User: The target is a bacterial VOC domain-containing protein: MLHHASFGVSNIQTSSSFYDAVFSALGYSRVWEDLTPGSADQAIGYGPPDSGDKFAIKLRAGAAISGGSGHHLAFAAPSREAVNAFHLAALEHGGVDNGGPGLRPHYGPHYYAAFVIDPDGNHIEAVWKSPSR

The starting design is an antibody Fv: VH: EVQLQESGPSLVKPSQTLSLTCSVTGDSINSKAWSWIRKFPGNKLEYMGYIAFNGKTKYHPSLKSRISITRDTSKNQYYLQLNSVTTEDTATYYCASKVPTVWGAGTTVTVSS VL: DIVLTQSPATLSVTPGDSVSLSCRASQSVRENLHWYQQKSHESPRLLIKYADFLESGIPSRFSGSGSGTDFTLSINSVETEDFGMYFCQQASIRLTTFGGGTKLEIK

Structure prediction before any mutation:
Amino acid sequence: MLHHASFGVSNIQTSSSFYDAVFSALGYSRVWEDLTPGSADQAIGYGPPDSGDKFAIKLRAGAAISGGSGHHLAFAAPSREAVNAFHLAALEHGGVDNGGPGLRPHYGPHYYAAFVIDPDGNHIEAVWKSPSR
Amino acid sequence: EVQLQESGPSLVKPSQTLSLTCSVTGDSINSKAWSWIRKFPGNKLEYMGYIAFNGKTKYHPSLKSRISITRDTSKNQYYLQLNSVTTEDTATYYCASKVPTVWGAGTTVTVSS
Amino acid sequence: DIVLTQSPATLSVTPGDSVSLSCRASQSVRENLHWYQQKSHESPRLLIKYADFLESGIPSRFSGSGSGTDFTLSINSVETEDFGMYFCQQASIRLTTFGGGTKLEIK
Repeated sequence: MLHHASFGVSNIQTSSSFYDAVFSALGYSRVWEDLTPGSADQAIGYGPPDSGDKFAIKLRAGAAISGGSGHHLAFAAPSREAVNAFHLAALEHGGVDNGGPGLRPHYGPHYYAAFVIDPDGNHIEAVWKSPSR
Repeated sequence: EVQLQESGPSLVKPSQTLSLTCSVTGDSINSKAWSWIRKFPGNKLEYMGYIAFNGKTKYHPSLKSRISITRDTSKNQYYLQLNSVTTEDTATYYCASKVPTVWGAGTTVTVSS
Repeated sequence: DIVLTQSPATLSVTPGDSVSLSCRASQSVRENLHWYQQKSHESPRLLIKYADFLESGIPSRFSGSGSGTDFTLSINSVETEDFGMYFCQQASIRLTTFGGGTKLEIK
């Protein structure tokens, strides 16, 4: 359904430290980067190992970063432990808590998620849907 | 491997400023948020505050009038200043990551005449 | 601010005993409670994160449970290396806070 997504970031070093950590918790890594010094087009792509990027951060220096009201992106997590690791990594690397790990029954009985805000105010989530019987 | 090491005086007189340095190795100071935590002689822990990677700080409400956490990215160090100390500030001081998941070794500071 | 009350303040046991340490929060922290161990002359170390997830490298005799306001750290068959201080910490609301600690000591 979605092929890929990207966020604008104001500082590529800061945001790459954050996204490296949170994506490592989910089992993702950098799969692509362009960090040419001085370039206005610096970017990093993340995804599963040996695949094309599913998510990118793109430098937007000097511009206000805003996702707008209701802006949100959820990333798939392979387990409850990965959701917890995502949240802990985000808090350690300059993210802001926006809802700690736990079940969200109003989204369904198997919906385990955590919510954080990235260094630029982008709202993100990691979610694991446990198997049903 | 991330390692944290506190340094500074072990004795400070009342009314003076306590100044401590945390040296970070194995990671860039810009990659994480960093905290100061202290343990009082009665084994009580107090989370004093943190500095985020962007330089913004958050402090314990009881300390915010006299605490300052700063950093020097060129030295890969961050700092604690606690003004107007009293004997109640006698504690073991730890630098740590924000949550924390990593702790320094701790340095004991006595406030005494 | 969230107050974490740990009980008992001191727990005296013989190696081999199974024990439970309590942490009660003044308001719900959901699952956002961590447990730390501090042995004499050492820095604290993380044992349990998010109420019941064991940190890598921590022995399986340690376990955690609870949600909301009532949390328990359990040690099945205490070993001599387990004596020391245990602290709970809330990480979900405002600036993080620690409980007052429980001292686990040899009887």

How does it sit?

Reply: All structures and binding outcomes here are computational estimates, and none has been measured. Numbering is sequential along each chain; binder residues carry VH or VL, and unprefixed residues are the target's.

The Fv covers the helical stretch from R80 to E92 and the residues that follow. CDR-H1 and CDR-H3 gather around E92 and H93, CDR-H2 reaches G94, and CDR-L2 lies along N84, H87 and L88.

User: Is binding worse or better with VH T101→P/VL Y50→H?

Reply: Far worse, by prediction. VH T101 hydrogen-bonds to E92, while VL Y50 packs against N84, H87, L88 and P101 and hydrogen-bonds to H87 and the L88 backbone. The candidate has no reliable pose. Proline cannot donate a hydrogen bond and histidine is shorter than tyrosine, so either could be responsible.

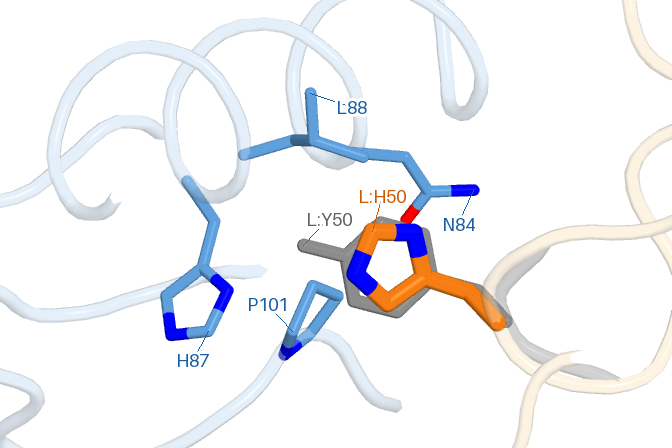
VL Y50→H, overlaid on the earlier pose near N84, H87, L88 and P101, with the old side chain gray, the new one orange and target residues blue. In every panel, a dashed line is a polar contact in that particular model; the text goes by what most predictions agree on, which may be fewer bonds.

User: What is the expected outcome of VH A33→S/VL N32→Y?

Reply: Probably improved binding, making this the incumbent. VH S33 keeps alanine's backbone-to-backbone hydrogen bond with E92. Where VL N32 only grazes the target, tyrosine packs against D97 and G100 and hydrogen-bonds to D97 and the G100 backbone, though VH S31 loses a bond to S17. Tyrosine's reach is a plausible explanation, but neither substitution is tested alone.

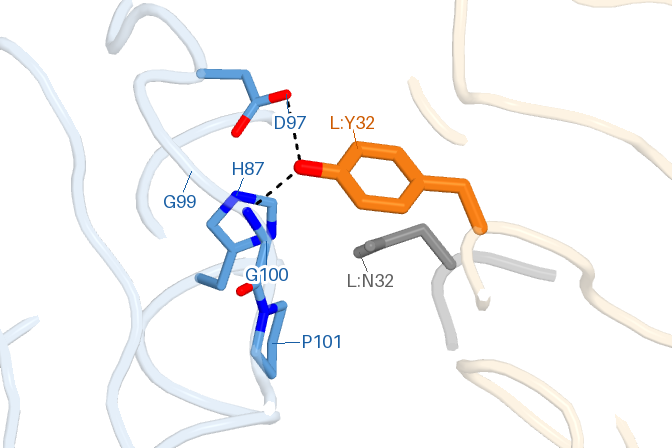
VL N32→Y with H87, D97, G99, G100 and P101.

User: Would VH K32→R compromise the hold on the target?

Reply: Unlikely; the predicted hold stays about the same. Arginine, also long and basic, keeps the hydrogen bond and packing with H93 but not the packing on E92. Elsewhere, VL F53 gains contact with E81, while VL Y32 loses D97 and VL K49 loses its salt bridge to E81. Lysine stays.

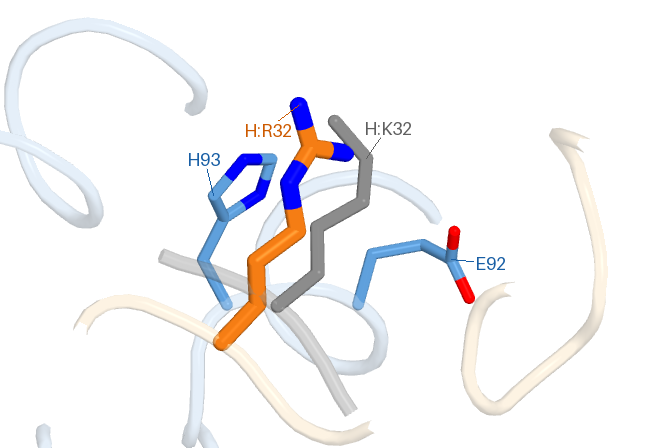
VH K32→R with E92 and H93.

User: Predict the consequence of VH S31→F/VH K32→L.

Reply: Probably much weaker engagement, so both are dropped. VH S31 only brushes S17, E92 and H93, whereas VH K32 hydrogen-bonds to H93. No convincing pose emerges. Leucine cannot make that side-chain bond, and phenylalanine may crowd the edge of the site.

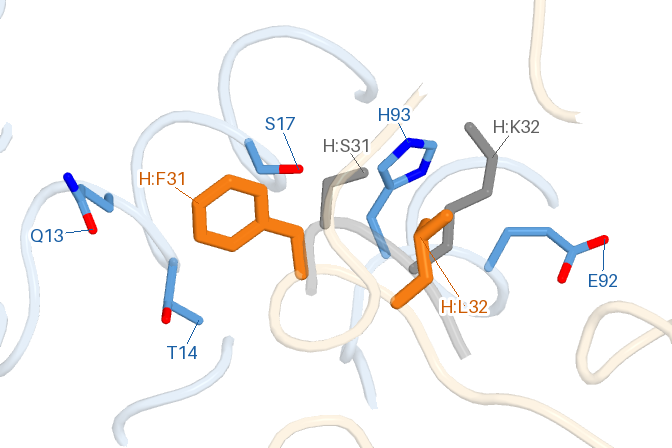
VH S31→F/VH K32→L with Q13, T14, S17, E92 and H93.

User: Is binding worse or better with VH P100→H?

Reply: Far worse in the model, and the incumbent stands. This proline hardly contacts E92, yet the histidine candidate cannot be placed confidently. Contacts do not explain that; proline may help shape CDR-H3.

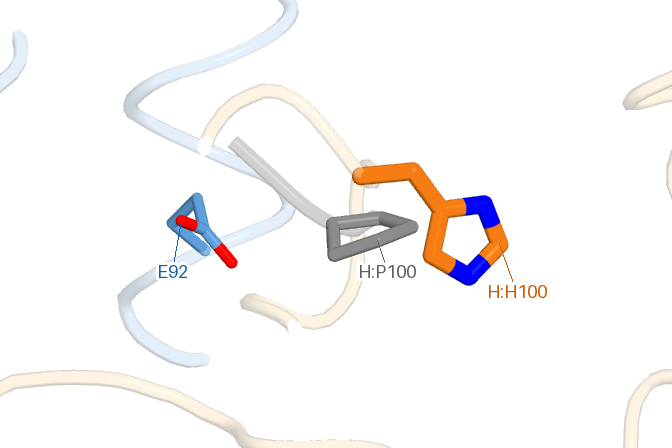
VH P100→H with E92.

User: What is expected of VH S97→L?

Reply: Probably greatly diminished binding. The serine, in CDR-H3, hydrogen-bonds to E92; with leucine there is no dependable pose. A larger, nonpolar side chain seems a poor partner for that carboxylate, and serine stays.

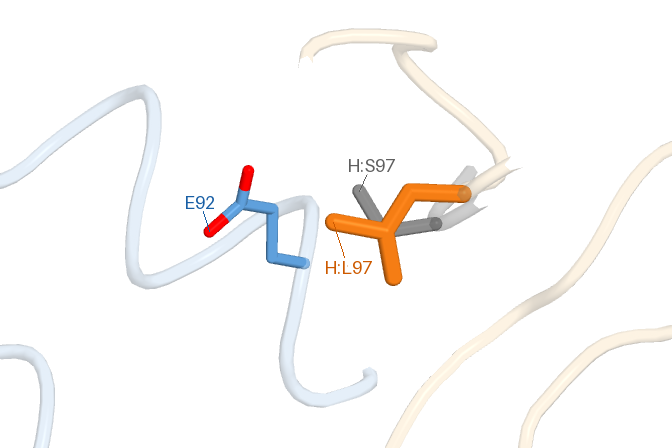
VH S97→L with E92.

User: Would VH S33→V/VH V99→Y compromise the hold?

Reply: Yes, severely, the prediction says, and neither is kept. Both original residues bond to E92 through their backbones, and VH V99 also packs against L88 and E92. The candidate finds no clear pose. Added bulk at either position might push those backbones away.

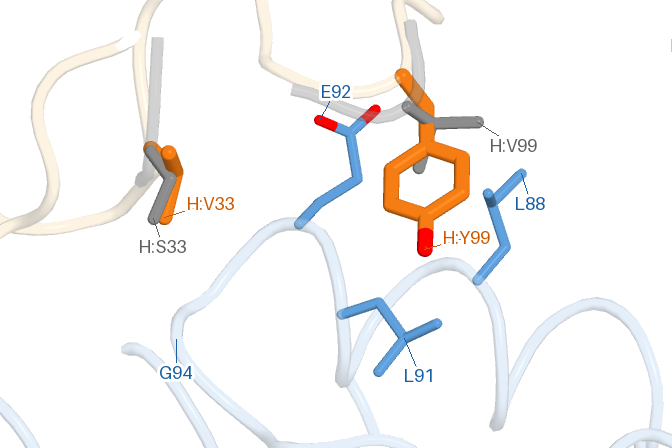
VH S33→V/VH V99→Y with L88, L91, E92 and G94.

User: Predict the consequence of VH S97→R.

Reply: Probably far weaker engagement, so serine again stays. Arginine could in principle replace serine's hydrogen bond with a salt bridge to E92, but no trustworthy pose results. It is presumably too long for the space.

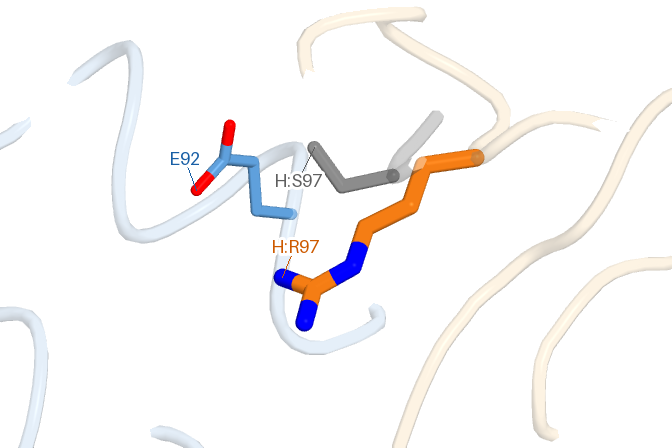
VH S97→R with E92.

User: Is binding worse or better with VL E31→N?

Reply: Better, by prediction, and this becomes the incumbent. The CDR-L1 glutamate makes no consistent contact, while asparagine hydrogen-bonds to the P101 backbone. Its amide can donate to a backbone carbonyl, which a carboxylate cannot, and that likely explains the gain.

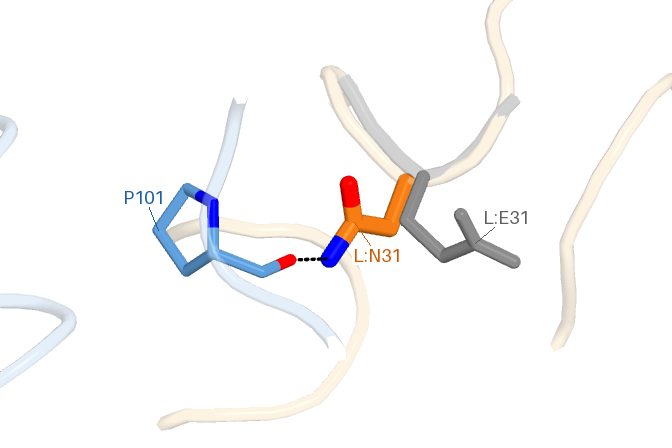
VL E31→N with P101.

User: What is expected of VH V99→N?

Reply: Probably much poorer binding, so valine remains. Asparagine still packs against L88 and E92 and hydrogen-bonds to E92 and the L88 backbone. However, valine's backbone bond to E92 disappears, along with that of VH T101 and the salt bridge from VL K49 to E81. A compact nonpolar side chain seems to seat the loop better.

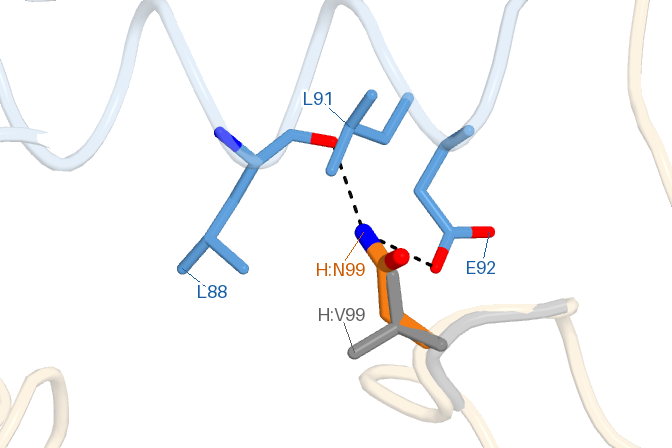
VH V99→N with L88, L91 and E92.

User: Would VH F53→I/VL Y50→F compromise the hold?

Reply: Very likely, and by a wide predicted margin, so both are discarded. VH F53 rests against T14, G94 and P119, and VL Y50 hydrogen-bonds to H87. The candidate lacks a credible pose. Removing the tyrosine hydroxyl is one possible cause, but the isoleucine cannot be ruled out.

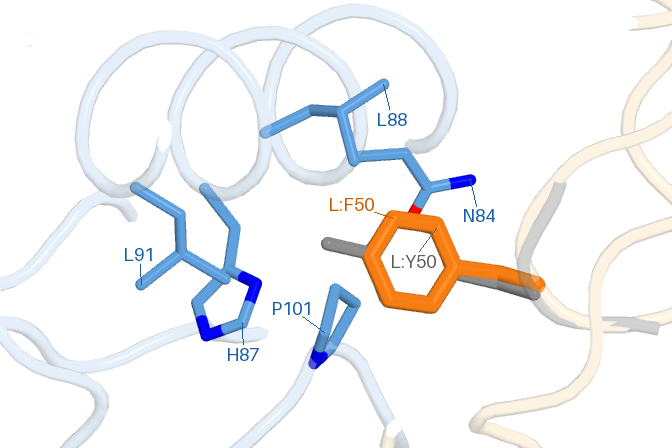
VL Y50→F with N84, H87, L88, L91 and P101.

User: Predict the consequence of VH K98→Y.

Reply: Probably little change in engagement, and lysine stays. Tyrosine keeps the backbone hydrogen bond to E92 and adds packing against L91 without evident benefit. The backbone appears to do the work here.

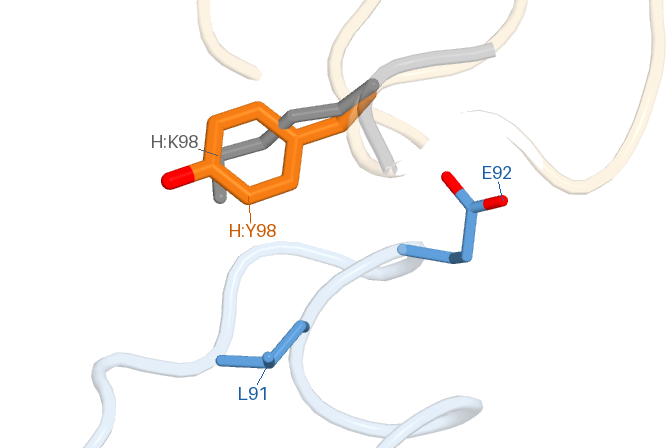
VH K98→Y with L91 and E92.

User: Is binding worse or better with VH P100→F/VL N31→E?

Reply: Worse, as modelled, and the incumbent stands. Neither new residue keeps a consistent contact, so the VL N31 bond to P101 goes. VH T101 loses its backbone bond and packing with E92, and VL Y32 its bond to D97. New contacts from VL Y32 to P101 and VH S31 to S17 apparently do not compensate. Both substitutions may contribute.

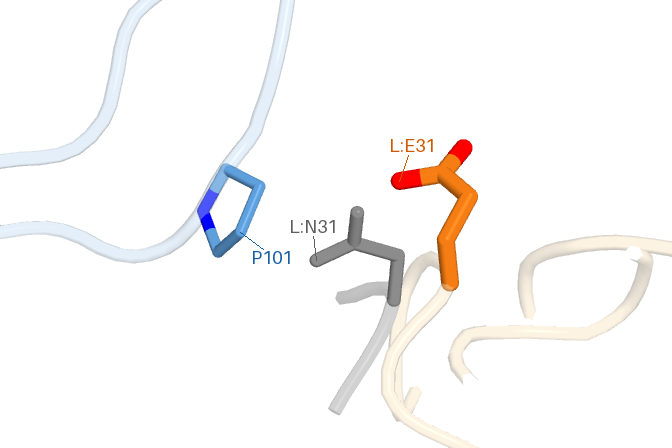
VL N31→E with P101.

User: What is expected of VL I93→S?

Reply: Probably unchanged binding. Neither side chain contacts the target consistently from this CDR-L3 position, which likely explains the indifference. Isoleucine is retained.

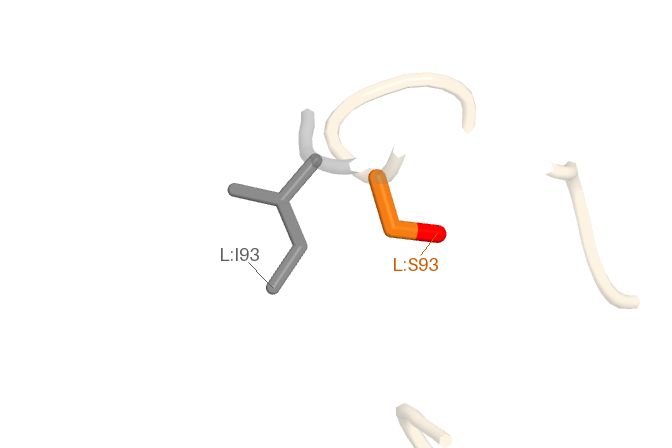
VL I93→S, with no target residue near enough to draw.

User: Would VH S97→A compromise the hold?

Reply: Yes, the predicted loss is large, so serine remains. Alanine merely grazes E92, and the bonds from VH K32 to H93 and the VH K98 backbone to E92 also vanish. Since alanine adds no bulk, the serine hydroxyl itself appears to matter.

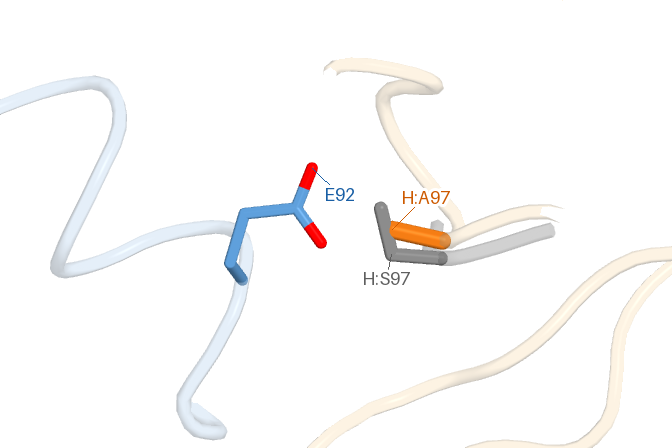
VH S97→A with E92.

User: Predict the consequence of VH F53→T.

Reply: Probably stronger engagement, and it becomes the incumbent. Phenylalanine packs against T14, G94 and P119; threonine packs against H93 and G94. A small polar residue may let CDR-H2 settle closer there, although contacts alone do not establish why.

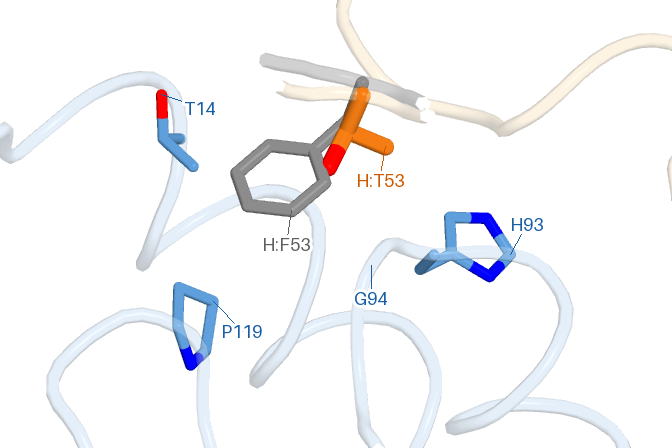
VH F53→T with T14, H93, G94 and P119.

User: Which design is best overall?

Reply: The one carrying VH A33→S/VH F53→T/VL E31→N/VL N32→Y: VH: EVQLQESGPSLVKPSQTLSLTCSVTGDSINSKSWSWIRKFPGNKLEYMGYIATNGKTKYHPSLKSRISITRDTSKNQYYLQLNSVTTEDTATYYCASKVPTVWGAGTTVTVSS VL: DIVLTQSPATLSVTPGDSVSLSCRASQSVRNYLHWYQQKSHESPRLLIKYADFLESGIPSRFSGSGSGTDFTLSINSVETEDFGMYFCQQASIRLTTFGGGTKLEIK

It is predicted to bind far better than the starting design, with moderate confidence in its interface.

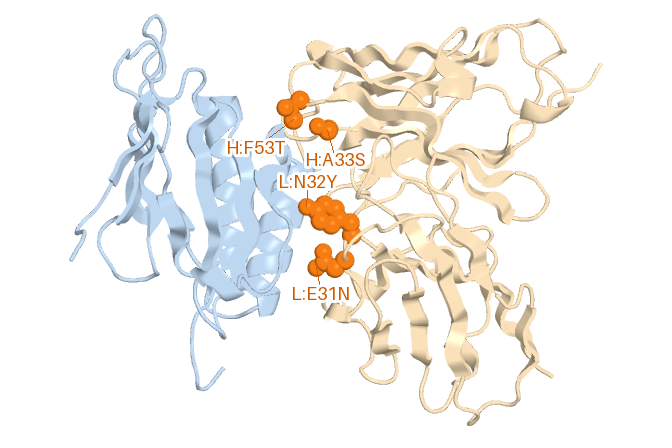
The final complex, with the target pale blue, the binder pale orange and side chains that differ from the start as orange spheres.

User: What does this target want from a binder?

Reply: The predictions favor a close hydrogen-bond network around E92, built from the backbones of VH S33, VH K98, VH V99 and VH T101 and the hydroxyls of VH S97 and VH T101. They favor compact, nonpolar VH V99 against L88, with VH P100 retained beside it. Near H93, lysine or arginine serves at VH 32, and threonine beats phenylalanine at VH 53.

On the light chain, they favor an amide at VL 31 for the P101 backbone. The best design also has VL Y32 reaching D97 and G100 and VL Y50 bonding to H87, though neither tyrosine's contribution is isolated. VH 98 and VL 93 tolerate the substitutions tried.

They argue against glutamate at VL 31, asparagine at VH 99, histidine at VH 100, and above all against enlarging VH S97 or removing its hydroxyl.